# Designing a nanobody against a LytTR-type domain

The target is an HTH LytTR-type domain-containing protein from Prevotellaceae, and the sequence may represent just one of its domains.

Target sequence: MDKKYILLSNSNTLIKIPIECLVCIMSDGSYSIVSLIDRTTYTFSFNLHSFEIFLESQLGLESQKFIRVGKSLIVNSEYIFSIDIQKQEIVLSDHEMRIKLHQKASKEALKELKSIIEESINKKRIKI

The site is largely helical. It takes in the target's stretch from His49 to Gln64, the strand residues Phe66 to Arg68, and Glu112 and Ile116 on a later helix.

Starting nanobody: EVQLVESGGGLVQAGGSLRLSCVASGITKKLNVVAWYRQPPGNERDWVATIHGDRTVPADSVKGRFTVSRDNAKNTLYLQMNSLEPEDTATYYCWDNNHRIWGQGTLVTVSS

Predicted complex (target, then binder):
Amino acid sequence: MDKKYILLSNSNTLIKIPIECLVCIMSDGSYSIVSLIDRTTYTFSFNLHSFEIFLESQLGLESQKFIRVGKSLIVNSEYIFSIDIQKQEIVLSDHEMRIKLHQKASKEALKELKSIIEESINKKRIKI
Amino acid sequence: EVQLVESGGGLVQAGGSLRLSCVASGITKKLNVVAWYRQPPGNERDWVATIHGDRTVPADSVKGRFTVSRDNAKNTLYLQMNSLEPEDTATYYCWDNNHRIWGQGTLVTVSS
Repeated sequence: MDKKYILLSNSNTLIKIPIECLVCIMSDGSYSIVSLIDRTTYTFSFNLHSFEIFLESQLGLESQKFIRVGKSLIVNSEYIFSIDIQKQEIVLSDHEMRIKLHQKASKEALKELKSIIEESINKKRIKI
Repeated sequence: EVQLVESGGGLVQAGGSLRLSCVASGITKKLNVVAWYRQPPGNERDWVATIHGDRTVPADSVKGRFTVSRDNAKNTLYLQMNSLEPEDTATYYCWDNNHRIWGQGTLVTVSS
């Protein structure tokens, strides 16, 4: 596997993002906001459904690390630090804790995300 | 218990056609972002095409030859494969992003 990046483009801008730098994508209803590990953000007029197709078409199998959370959020599962259903909050952080992003999601969306993460962990433990 | 079951694979001559089906059962959400992947013998699983709502996006290698469609009433995804080539030989899998599950696969063999 040589390169893992995504290309995002509009009429005025082309950006090439290594997937390890992409932390989350959030919708505000009209726009999608891409957040990177260096805290830079980029805004696009694409909706999150279009981003899901975009991720899959460019990354294939690697796109599966990006998980849809409710209507308004896609997270890179490598960056999930904590999920708090009661506070309706997910915290995204890199392994060295240099970035810490707080995002909101519904209790139902967070229950689903927590279950997805737990199932992944359990499958690894079963192999041991 | 959510399951995806692929069917329709088999042996076909180059230039021929096949239609694959992926039937979902036990689902708790709509089949929203669903894709076909294929695994050629001895190789990794490769993306073939995605459908989301009415939008479809095929991989460049199958564009114009493969068409993805969906029947929401039957919770079924289809892959119509035309102008098949020996390099299309693979086990074909469906993937549902909402439930994050794979089907068990259906083998397609294209002979020259």

All structures, and all judgments of whether binding rises, falls or holds, are computed rather than measured. Residues are numbered sequentially along each chain, not by an antibody scheme. Each variant mutates the parent, the best nanobody so far.

At the start, the nanobody's Tyr37 and Thr50 hydrogen-bond to target Glu56, with Trp47 alongside. CDR2 covers target His49 and Ile53, while CDR3 reaches target Glu52, Gln64, Ile67 and Ile116.

## Variant 1

His52→Ala + Arg55→Thr gives a better predicted binder. Both smaller CDR2 side chains still touch target Ile53. Position 52 gives up its hydrogen bond to target His49, which the nanobody's Asn32 now contacts. Removing the long, charged arginine from beside a hydrophobic residue may outweigh that loss. This variant becomes the parent.

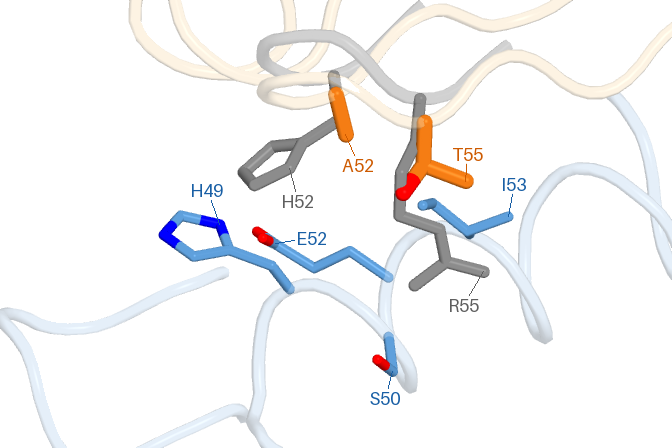
His52→Ala + Arg55→Thr near target His49, Glu52 and Ile53, with old side chains gray, new ones orange and target residues blue. Throughout, dashed lines are the polar contacts of just the one model drawn; a bond that most other predictions lack is treated as absent in the text.

## Variant 2

With Lys29→Asn + Thr50→Val + Trp95→Glu, predicted affinity falls sharply. No reliable binding arrangement emerges. In the parent, Lys29 forms a salt bridge with target Glu112, Thr50 hydrogen-bonds to target Glu56, and Trp95 rests against target Gln64. The mutations remove a positive charge, a hydroxyl and an aromatic ring, any of which could matter.

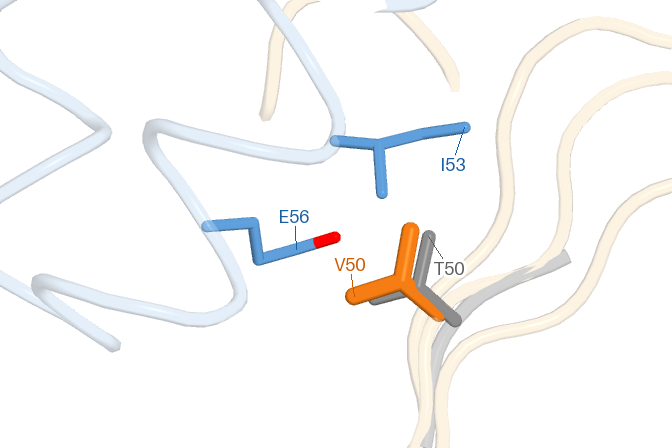
Thr50→Val beside target Ile53 and Glu56, superimposed on the parent's pose.

## Variant 3

Val33→Phe + Ala52→His + Thr55→Glu is predicted to be helpful. The restored histidine hydrogen-bonds to target Glu52 and makes a backbone hydrogen bond with target His49. Phe33 offers target Glu52 a broader surface than valine, and Glu55 keeps contact with target Ile53. These features plausibly compensate for the bonds lost from Asn32 to target His49 and from Asn97 to target Glu52. All three mutations are carried forward.

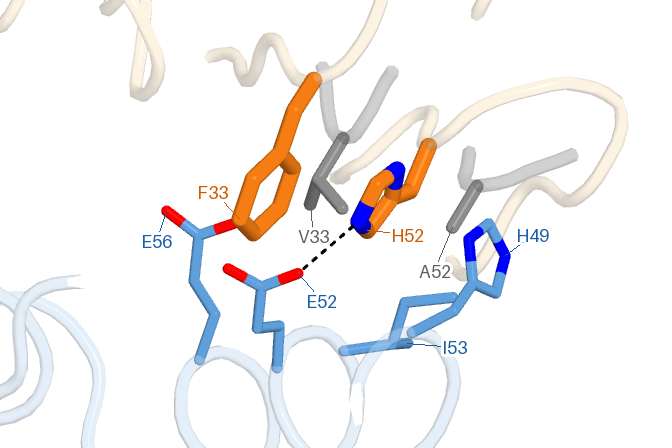
Ala52→His + Val33→Phe with target His49, Glu52, Ile53 and Glu56.

## Variant 4

Phe33→Tyr + Gly53→Ile yields a poorer predicted binder. Tyrosine still lies against target Glu52, and isoleucine meets target His49, which glycine only grazed. However, the His52 backbone bond to target His49 disappears, as do the Tyr37 bond to target Gly60 and the Glu55 contact with target Ile53. The added bulk may displace its neighbors. The parent is kept.

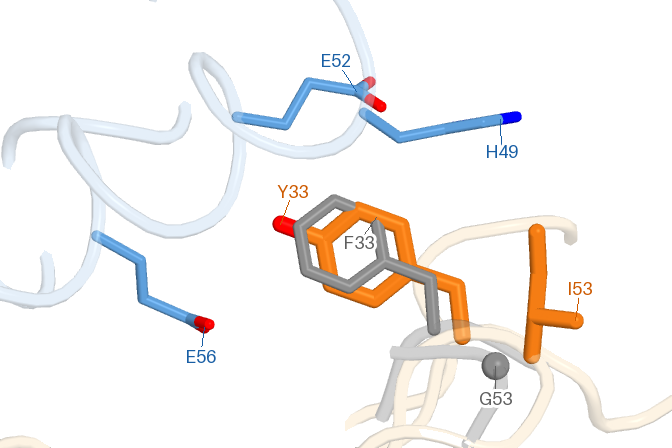
Phe33→Tyr + Gly53→Ile near target His49, Glu52 and Glu56.

## Variant 5

Predicted affinity drops steeply with Glu55→Gly + Arg100→Glu. The complex cannot be modelled with confidence. Glycine has no side chain to lay against target Ile53. Arg100 donates a hydrogen bond to the backbone of target Gln64 and lies along target Ile67 and Ile116, whereas glutamate is shorter and cannot donate that bond.

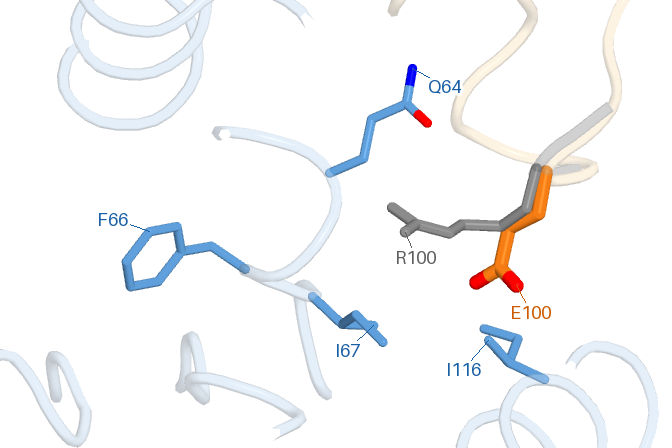
Arg100→Glu by target Gln64, Phe66, Ile67 and Ile116, overlaid on the parent's pose.

## Variant 6

Lys29→Arg + Phe33→Leu is predicted to be very harmful. Arginine preserves the salt bridge to target Glu112, and leucine still touches target Glu52. The contacts do not explain so large a decline.

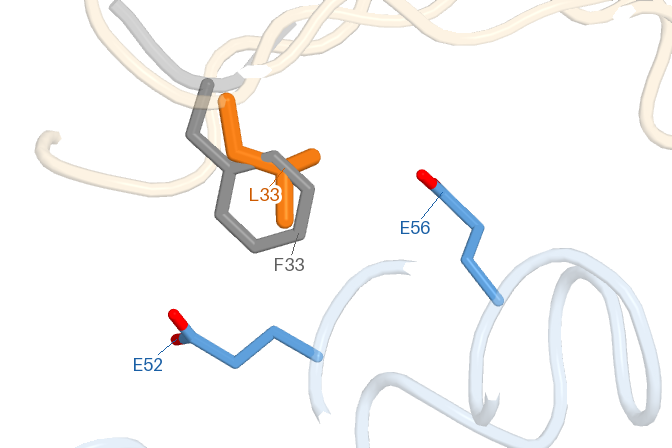
Phe33→Leu next to target Glu52 and Glu56.

## Variant 7

Thr50→Ser + Arg100→Gln makes a much poorer predicted binder. Its placement on the target is uncertain. Serine retains the hydroxyl that serves target Glu56 but lacks threonine's methyl group. Glutamine could still donate a bond to the backbone of target Gln64, yet it is shorter than arginine and uncharged. Hydrogen-bonding ability alone therefore seems insufficient at one or both positions.

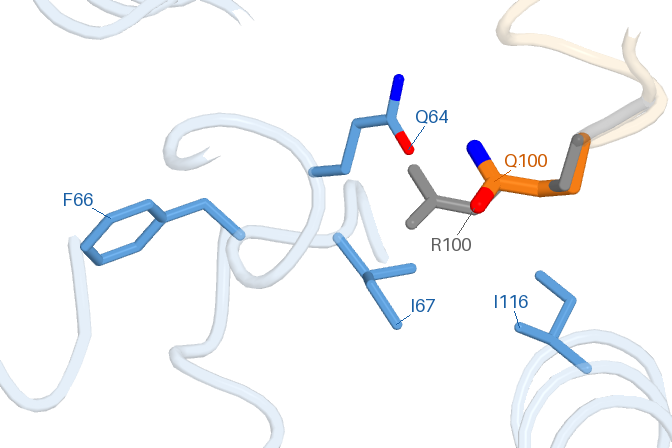
Arg100→Gln near target Gln64, Phe66, Ile67 and Ile116, placed on the parent's pose.

## Variant 8

For Phe33→Leu + Glu55→Ile + Trp95→Ser, predicted affinity falls a long way. Ile55 maintains contact with target Ile53, but positions 33 and 95 disengage from target Glu52 and Gln64. The nanobody shifts, bringing Asn98 to target Ile67, Arg68 and Ile116 while breaking the bonds from His52 to target His49 and from Arg100 to target Gln64. The two aromatic rings may help hold the parent's orientation.

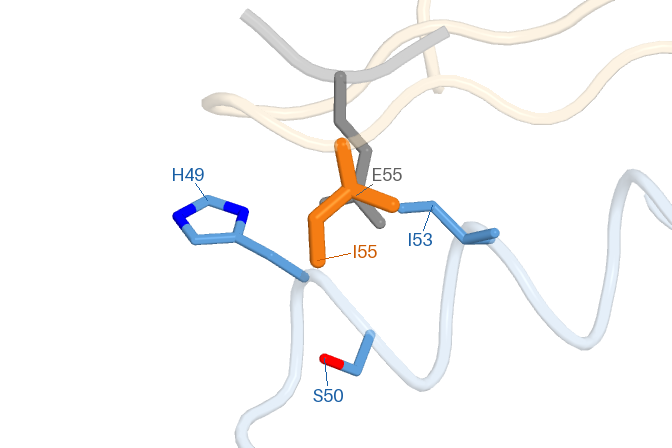
Glu55→Ile beside target His49, Ser50 and Ile53.

## Variant 9

His52→Thr + Arg100→Ser is predicted to do great harm. No dependable complex is obtained. Threonine probably cannot span target His49, Glu52 and Ile53 as histidine does, and serine is probably too short to reach across target Gln64, Ile67 and Ile116. Their separate effects are unknown.

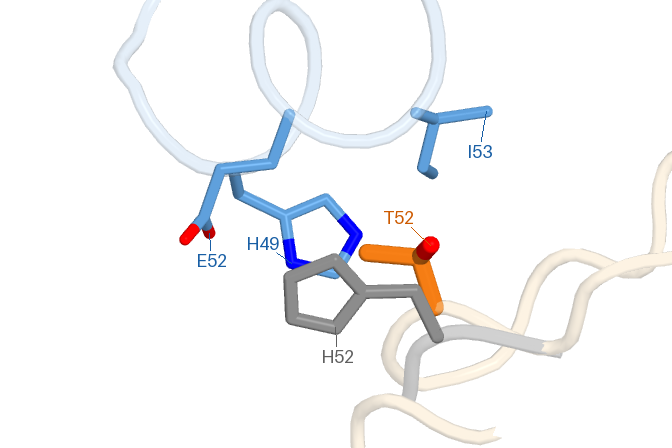
His52→Thr with target His49, Glu52 and Ile53, superimposed on the parent's pose.

## Variant 10

With Asn98→Arg + Arg100→Lys, predicted affinity rises. Asn98 had no lasting contact, whereas arginine forms a salt bridge with target Glu52 and leans against target Arg68, despite their like charges. Lys100 stays along target Ile67 and Ile116 and now bonds to the backbone of target Phe66 as well as Gln64. Lysine seems suited to this spot, with a hydrocarbon stem for the isoleucines and a charged tip for backbone carbonyls. Either mutation could drive the gain, and both enter the parent.

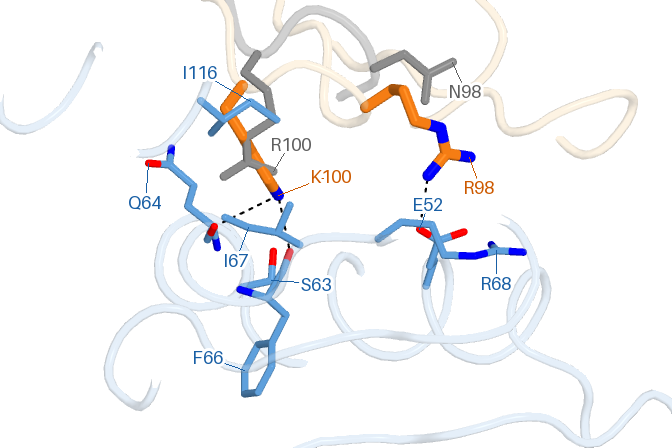
Asn98→Arg + Arg100→Lys among target Glu52, Gln64, Phe66, Ile67, Arg68 and Ile116.

## Variant 11

Phe33→His + Gly53→Ala produces a far poorer predicted binder. Histidine stays against target Glu52 and gains a hydrogen bond to target Glu56, while Asn97 loses its own bond to that glutamate. Alanine, like glycine, only brushes target His49. The two donors may compete, though that hardly accounts for the size of the fall.

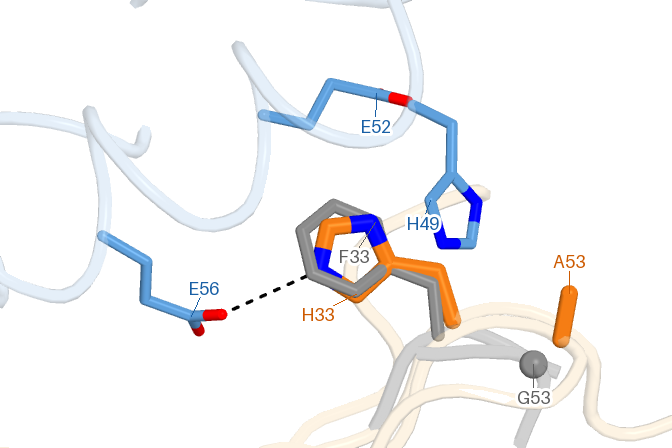
Phe33→His + Gly53→Ala near target His49, Glu52 and Glu56.

## Variant 12

Ala35→Lys + His99→Leu + Lys100→Phe is predicted to be severely harmful. The model finds no convincing fit. Leucine cannot reproduce the His99 hydrogen bond to target Glu112, nor can phenylalanine replace the Lys100 bonds to the target backbone. Lys35 might complement nearby target Glu56 in charge, but may not fit in alanine's space.

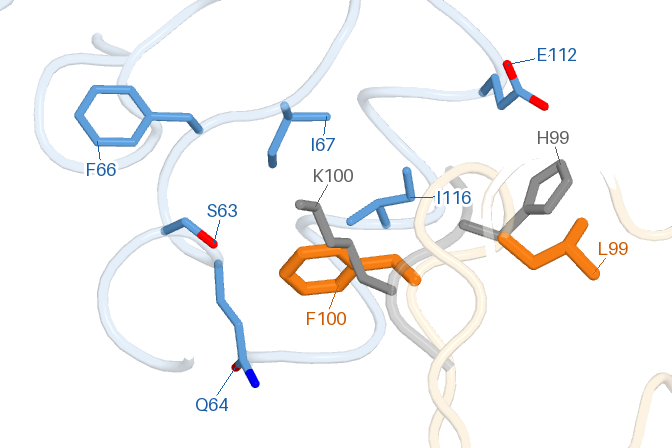
His99→Leu + Lys100→Phe by target Gln64, Phe66, Ile67, Glu112 and Ile116, overlaid on the parent's pose.

## Variant 13

Predicted affinity declines greatly with Lys29→Ser + His52→Ser + Asn97→Arg. Position 29 has no persistent contact before or after. Ser52 still bonds to target His49 but loses target Glu52. Arg97 leaves target Glu56 for target Ser63 and Phe66, while Lys100 loses its hold on target Phe66 and Ile67. The new arginine may be intruding on the lysine's site.

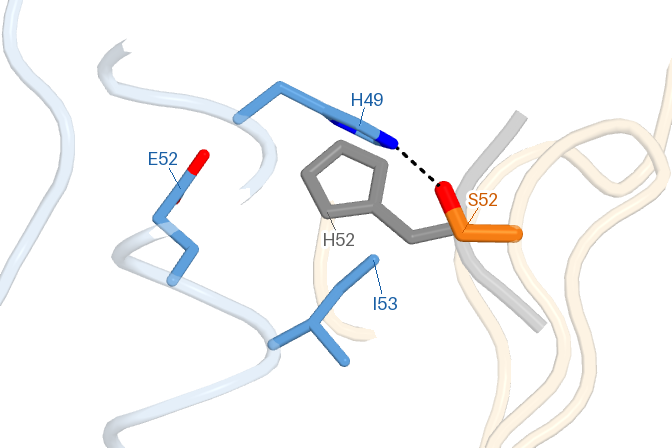
His52→Ser beside target His49, Glu52 and Ile53.

## Variant 14

His52→Thr + Glu55→Leu is a much poorer predicted binder. Both residues still touch target Ile53, and threonine bonds to target His49, but it misses target Glu52. Leucine forfeits the hydrogen bond that Glu55 makes to target His49 in this parent, and Tyr37 releases target Gly60. Hydrophobic contact apparently cannot replace this polar network.

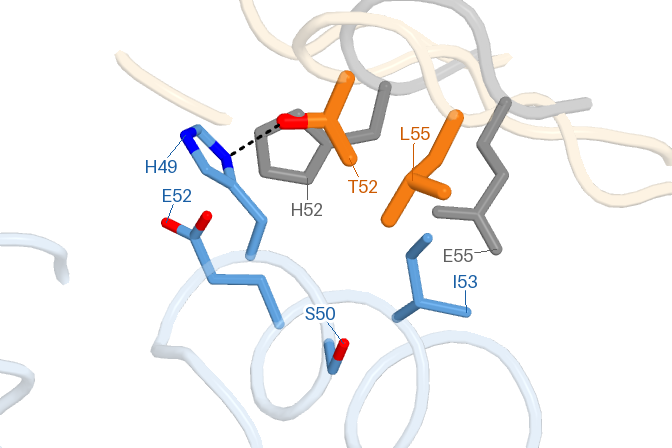
His52→Thr + Glu55→Leu with target His49, Ser50, Glu52 and Ile53.

## Variant 15

Asn97→Gly + His99→Gly lowers predicted affinity drastically. The binding mode is left unresolved. The side chains that bond to target Glu56 and Glu112 are gone, and the glycines may also make CDR3 too flexible.

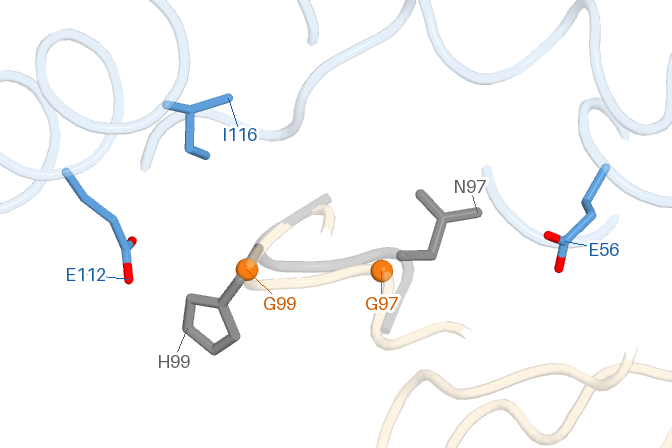
Asn97→Gly + His99→Gly near target Glu56, Glu112 and Ile116, placed on the parent's pose.

## Variant 16

Phe33→Gly + Asn97→Ser + Lys100→Met is predicted to be highly harmful. No well-defined complex results. Glycine removes the ring from target Glu52, and serine may fall short of target Glu56. Methionine mimics lysine's stem but lacks the amino group that bonds to target Gln64 and Phe66.

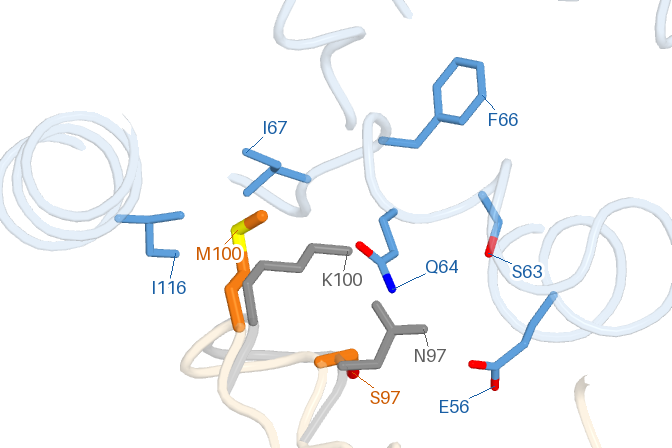
Asn97→Ser + Lys100→Met by target Glu56, Gln64, Phe66, Ile67 and Ile116, superimposed on the parent's pose.

## The resulting design

Variant 10 is the best overall, a far better predicted binder than the starting nanobody, with a confidently modelled interface. Its net changes are Val33→Phe + Arg55→Glu + Asn98→Arg + Arg100→Lys.

Final nanobody: EVQLVESGGGLVQAGGSLRLSCVASGITKKLNFVAWYRQPPGNERDWVATIHGDETVPADSVKGRFTVSRDNAKNTLYLQMNSLEPEDTATYYCWDNRHKIWGQGTLVTVSS

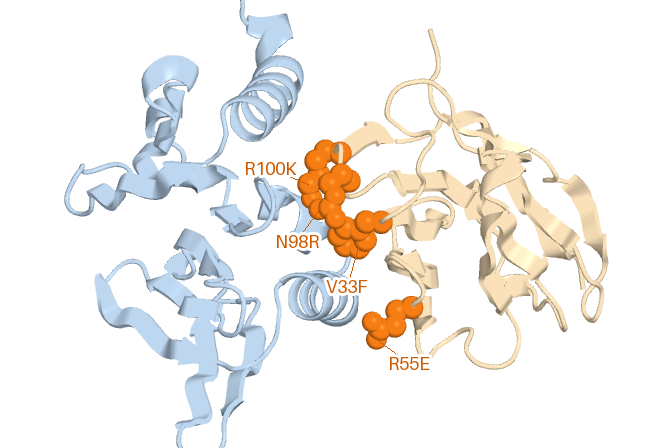
The final complex, with the target pale blue, the nanobody pale orange and side chains that differ from the start as orange spheres.

## What the target favors

The predictions favor polar partners for the target's glutamates: Tyr37, Thr50 and Asn97 for Glu56, His52 and Arg98 for Glu52, and His99 for Glu112. They also favor a long, positive side chain at nanobody position 100, crossing target Ile67 and Ile116 to bond with the backbone near target Gln64.

Aromatic residues supply much of the packing, with Phe33 against target Glu52, Trp47 against target Glu56 and Ser57, Trp95 against target Gln64, and Trp102 against target Leu61. In CDR2, His52 and Glu55 cover target Ile53 while bonding to target His49, although alanine and threonine serve in an earlier parent.

Because mutations are always combined, individual preferences remain inferences. The predictions argue against removing the positive charge at nanobody position 100, replacing Phe33 or Trp95, enlarging Gly53, and trading the polar side chains of CDR2 or CDR3 for glycine or hydrophobic ones.